The surface this binder covers on 6-carboxy-5,6,7,8-tetrahydropterin synthase, from a Planctomycetota bacterium, combines nonpolar patches on strands and loops with exposed backbone and a glutamate on a helix. All structures and binding effects here are model predictions, not experimental findings.

Target sequence: MRRFKYQASVKGTFAAAHNLVNYRGACERLHGHNYTVTLVVGTNSLNRFSMVADFRVLKDALRRAFEVLDHTYLNELPQFEGEQTTAERIAVVIADLVKPHLPQDVVLCEVRVCESEDCCVSYFPDEE

Starting binder, an 85-residue minibinder: GLPPSELSLSDFDFGDRYEPLSYSFEKKKGRLRVRNRRTGKVYDLAVNPSISEPNTYLAISDDALVIKMRRNPETGKVEIVEVAQ

On the target, the site includes the strand segments A15 to A17 and H31 to N34, the loop residues R29, L30 and D70 to Y73, and the helical E76. The binder meets it with several strands and their connecting loops. Each step makes one or more swaps in the baseline, the best design so far, and is compared with it.

## Step 1: L58I

Binder L58, on strand 4, rests against target L30 and Y73. Predicted affinity for the target after L58I is improved, and the variant becomes the baseline.

I58 keeps only the contact with target Y73, so extra contacts do not explain the gain. Isoleucine branches at its beta carbon and generally favors strands, which may help here.

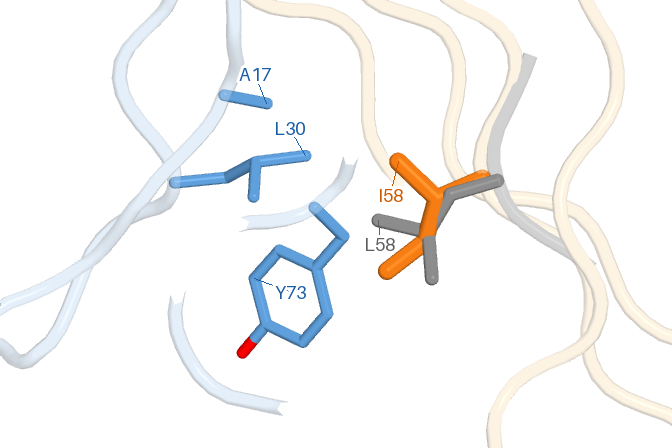
L58I near target A17, L30 and Y73, with the old side chain in gray, the new one in orange and target residues in blue. Each close-up shows one of several predicted models, with close polar atoms joined by dashes; some don't hold up in repeat predictions, and the text doesn't count them.

## Step 2: I60E

Binder I60, also on strand 4, lies against target A15, A16, A17, H71 and T72. The I60E variant suffers a large loss of predicted affinity and is dropped.

The model no longer places the binder with confidence, so there are no new contacts to read. A likely cause is the cost of stripping water from a carboxylate to press it against an alanine-rich patch.

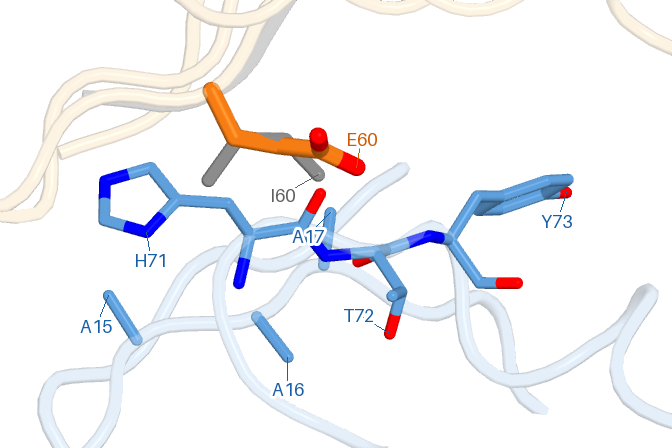
I60E beside target A15 to A17 and H71 to Y73.

## Step 3: K68Y

Binder K68, on strand 5, only grazes target L30. With K68Y, predicted affinity declines from the baseline, so lysine stays.

Tyrosine makes no more of that contact. Elsewhere, binder A64 gains contact with target H33, while binder I60 loses target A17. The ring may shift how the sheet sits without adding useful packing of its own.

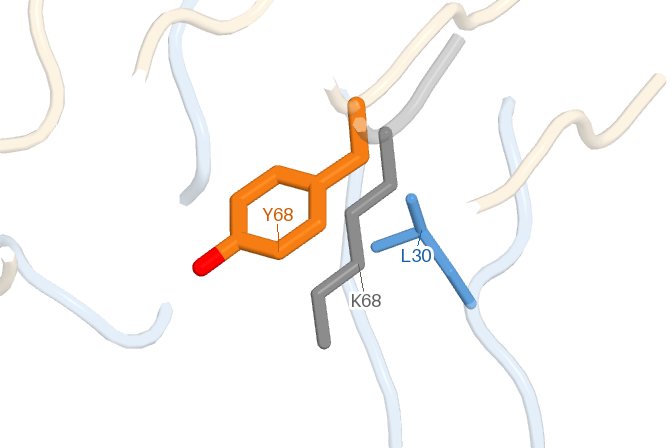
K68Y near target L30.

## Step 4: S50Y

Binder S50, in a loop, hydrogen bonds to target E76. S50Y leaves the design an about equally good binder in the prediction, and the baseline stands.

Y50 gives up the hydrogen bond and lies against target Y73 and E76. The new packing plausibly offsets the lost polar interaction.

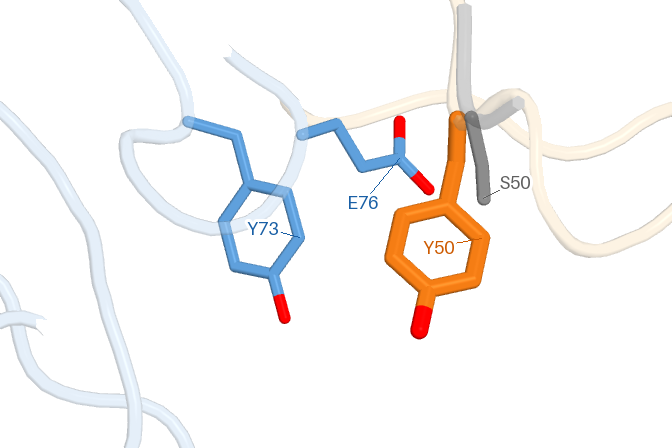
S50Y with target Y73 and E76.

## Step 5: K29R/S52K

Binder K29, on strand 2, hydrogen bonds to the backbone of target D70. Binder S52, in a loop, bonds to target E76 through both backbone and side chain. Together, K29R/S52K improves predicted affinity, and both swaps enter the baseline.

Binder R29 keeps the bond to target D70 and adds packing against target H71. Binder K52 keeps its backbone bond to target E76 and trades the side-chain bond for packing. Arginine's broad guanidinium group could help, as could a positive lysine near a glutamate, but neither swap is tested alone.

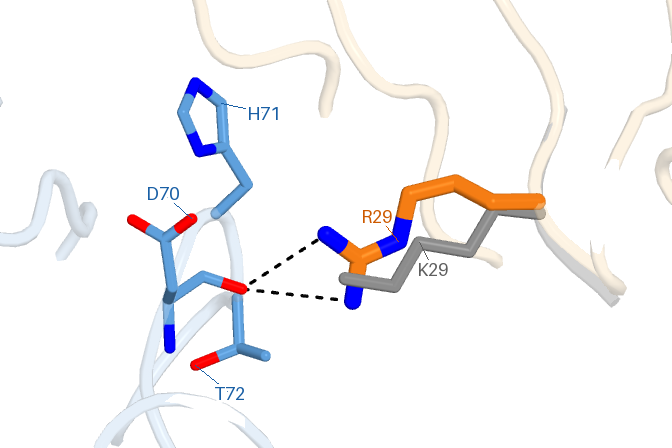
K29R near target D70, H71 and T72.

## Step 6: P73E

Binder P73 sits in a loop and has no lasting contact with the target. In the P73E variant, predicted recognition of the target is essentially intact, and the baseline keeps proline.

The glutamate makes no steady contact either, which suggests that this position contributes little to the interface.

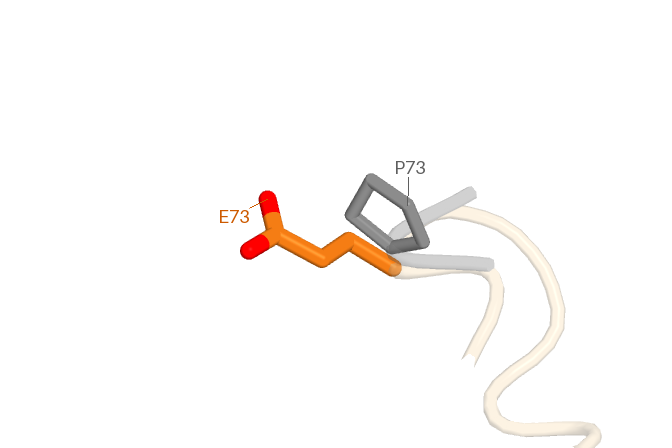
P73E, with no target residue close enough to be drawn.

## Step 7: I51K

Binder I51, a loop residue, leans on target E76 and hydrogen bonds to it through its own backbone. Predicted affinity after I51K is about unchanged, so the swap is not kept.

K51 preserves both interactions and adds a hydrogen bond to the backbone of target E76. An exposed bond competes with water, which may be why it brings no clear benefit.

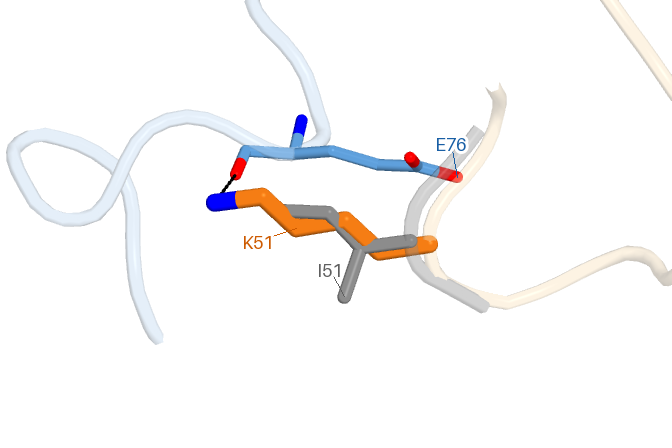
I51K beside target E76.

## Step 8: A46Y

Binder A46, on strand 3, touches target H71. The A46Y variant gains predicted affinity and becomes the baseline.

Y46 contacts the same histidine, probably offering it more surface than a methyl group can. Other binder residues adjust: R29 exchanges its packing on target H71 for a bond to that residue's backbone, the backbone of D62 gains a bond to target H71, and A64 settles against target G32. The gain may come from this wider adjustment as well as from the ring.

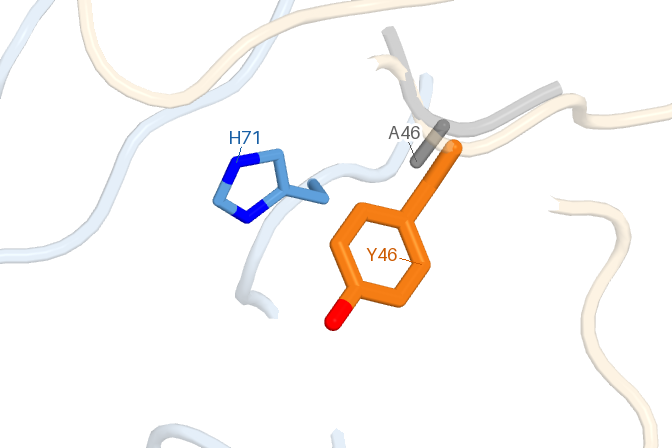
A46Y beside target H71.

## Step 9: N48D

Binder N48, on strand 3, hydrogen bonds to the backbone of target H71 and packs against target T72. With N48D, predicted affinity falls below the baseline, and asparagine is retained.

D48 loses both interactions and just brushes target H71. The two side chains are similar in shape, but aspartate lacks the amide's hydrogen bond donor. If the partner is a backbone carbonyl, a carboxylate can neither bond to it nor sit comfortably beside it.

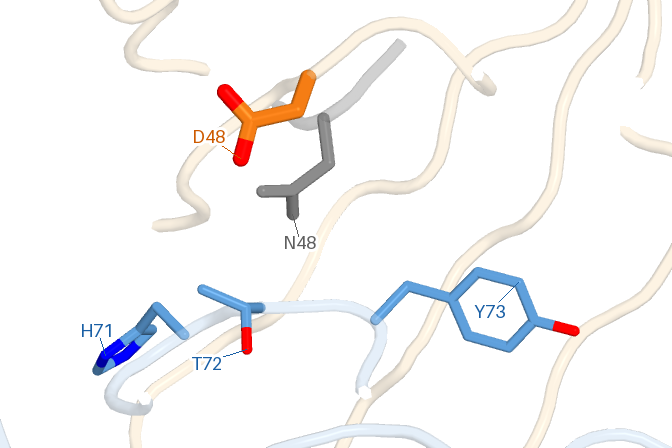
N48D near target H71, T72 and Y73.

## Step 10: L65H

Binder L65, on strand 5, makes no persistent contact with the target. L65H leaves the design a stronger predicted binder and is carried forward.

H65 makes no persistent contact either, so the contacts do not explain this result. An indirect effect on the binder's sheet is possible.

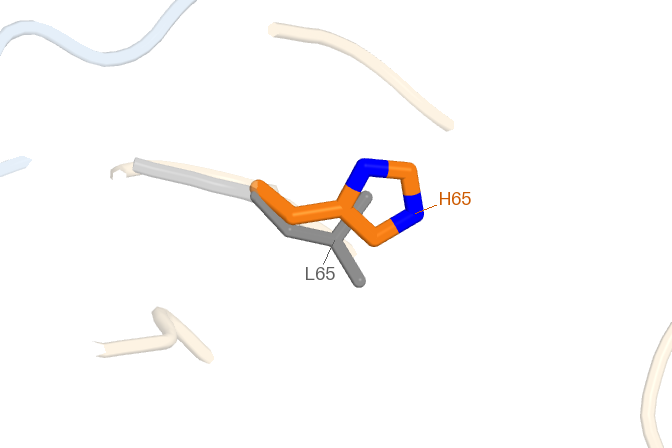
L65H, with no target residue close enough to be drawn.

## Step 11: I58V/Q85E

Binder I58 packs against target Y73, while Q85, the binder's last residue, lightly touches target H31 and G32. I58V/Q85E leaves predicted affinity about as it is, and neither swap is kept.

V58 still reaches target Y73, and E85 only skims target G32. Valine is beta-branched too, so the result fits the strand preference proposed in step 1, although the paired swaps could mask each other.

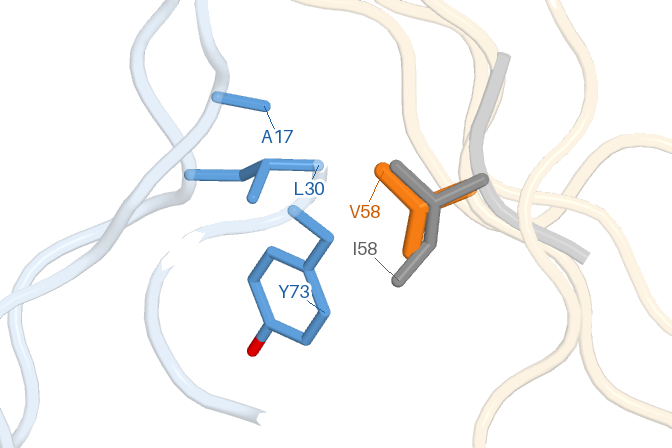
I58V near target A17, L30 and Y73.

## Step 12: I60K

In the current baseline, binder I60 covers target A15, A16, A17 and H71. In the I60K variant, predicted recognition of the target is far poorer, and isoleucine stays.

As with glutamate, no reliable binding arrangement emerges. Since both signs of charge fare badly, the likely problem is replacing a nonpolar side chain with a charged one at a sheltered position.

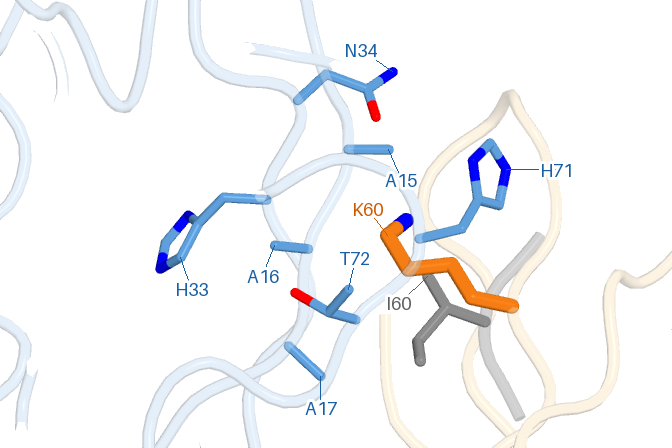
I60K with target A15 to A17, H33, N34, H71 and T72.

## Step 13: E82A

Binder E82, on strand 6, bonds to the backbone of target L30 in the starting design, but now only brushes target R29 and L30. Predicted affinity after E82A is about unchanged, and the baseline stands.

A82 has no steady target contact. Despite the nearby target arginine, the glutamate seems to contribute little.

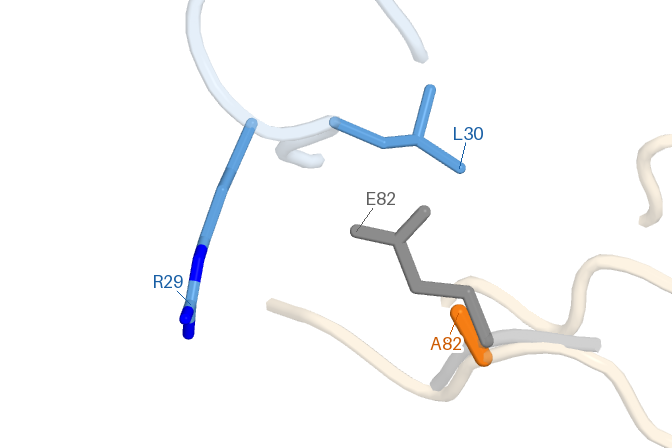
E82A near target R29 and L30.

## Step 14: S50L

Binder S50 still hydrogen bonds to target E76. The S50L variant is roughly level with the baseline in predicted affinity and is not adopted.

Like tyrosine, leucine packs against target Y73 and E76, and binder I58 also picks up target L30. Again, packing appears to compensate for the lost hydrogen bond.

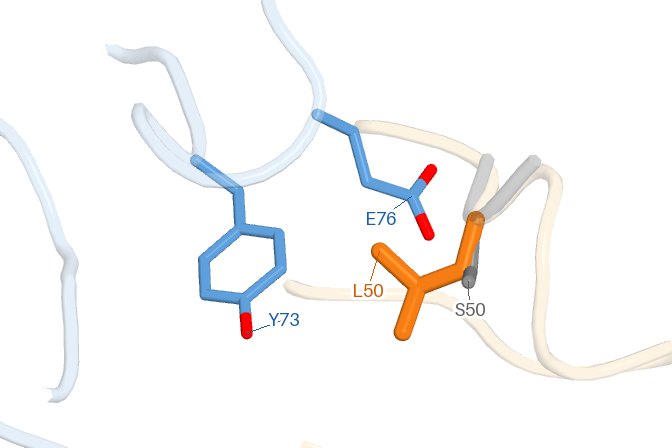
S50L with target Y73 and E76.

## Step 15: S50F

This swap also replaces binder S50 and its hydrogen bond to target E76. With S50F, predicted affinity declines from the baseline, so serine remains.

F50 packs against target Y73 but not E76. Binder I58 gains target L30, but binder R29 loses its bond to the backbone of target H71, and binder K52 loses its packing on target E76. Size alone is an unlikely cause, since tyrosine is tolerated. Serine, tyrosine and leucine all stay in touch with target E76, and that may be the difference.

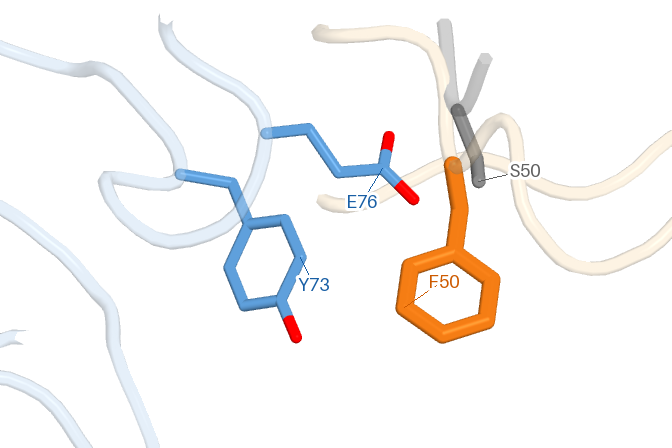
S50F with target Y73 and E76.

## Step 16: I60L

Binder I60 packs against target A15, A16, A17 and H71. I60L leaves the design a weaker predicted binder and is discarded.

L60 keeps those contacts and adds target T72, while binder R29 gains a bond to the backbone of target D70, so the contacts do not account for the loss. The decline is smaller than with either charged residue. Nonpolar character probably matters most here, with isoleucine's shape or strand preference adding a further advantage.

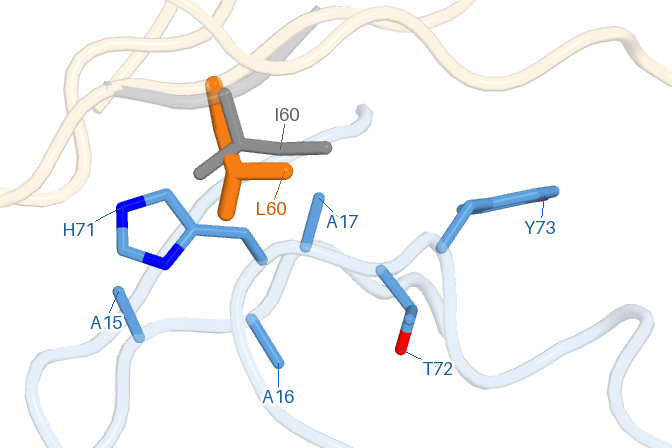
I60L beside target A15 to A17 and H71 to Y73.

## Step 17: I51K/D62S

Binder I51 packs against target E76 and bonds to it through its backbone. Binder D62, in a loop, makes backbone hydrogen bonds to target N34 and H71, plus a side-chain bond to the latter. I51K/D62S leaves predicted affinity about where it is, and the baseline is retained.

K51 and S62 keep the backbone bonds but lose the side-chain interactions, and binder K52 loses its backbone bond to target E76. With I51K also neutral alone, the result suggests that positions 51 and 62 contribute mainly through their main chain.

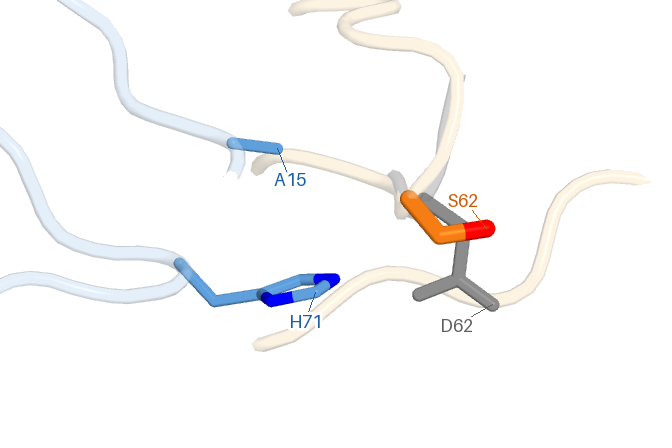
D62S near target A15 and H71.

## What the target wants

The best design carries K29R/A46Y/S52K/L58I/L65H. Its predicted affinity is far better than that of the starting binder, and its interface is modelled with confidence.

Final sequence: GLPPSELSLSDFDFGDRYEPLSYSFEKKRGRLRVRNRRTGKVYDLYVNPSIKEPNTYIAISDDAHVIKMRRNPETGKVEIVEVAQ

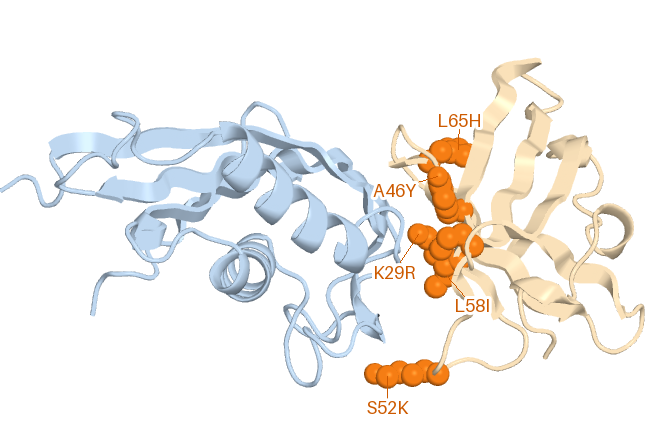
The final complex, with the target in pale blue, the binder in pale orange and the side chains that differ from the start as orange spheres.

The predictions favor a nonpolar center, with isoleucine at binder position 60 over target A15 to A17 and H71, and a beta-branched residue at binder position 58 against target Y73. Binder A64, V66 and A84 extend the packing across target A17, L30, G32 and H33, though these positions are untested.

Around target H71, the favored binder residues are tyrosine at 46 and the hydrogen bond donor asparagine at 48. Arginine at 29 also bonds there, but shares its credit with lysine at 52. Binder histidine 65 is favored for reasons the contacts leave open.

At target E76, the predictions favor a binder residue 50 that stays in contact, whether serine, tyrosine or leucine. Binder positions 51 and 62 supply backbone bonds and tolerate the side chains tried, while 73 and 82 appear to matter little. Above all, the predictions argue against charge at binder position 60, and less strongly against leucine there, aspartate at 48, phenylalanine at 50 and tyrosine at 68.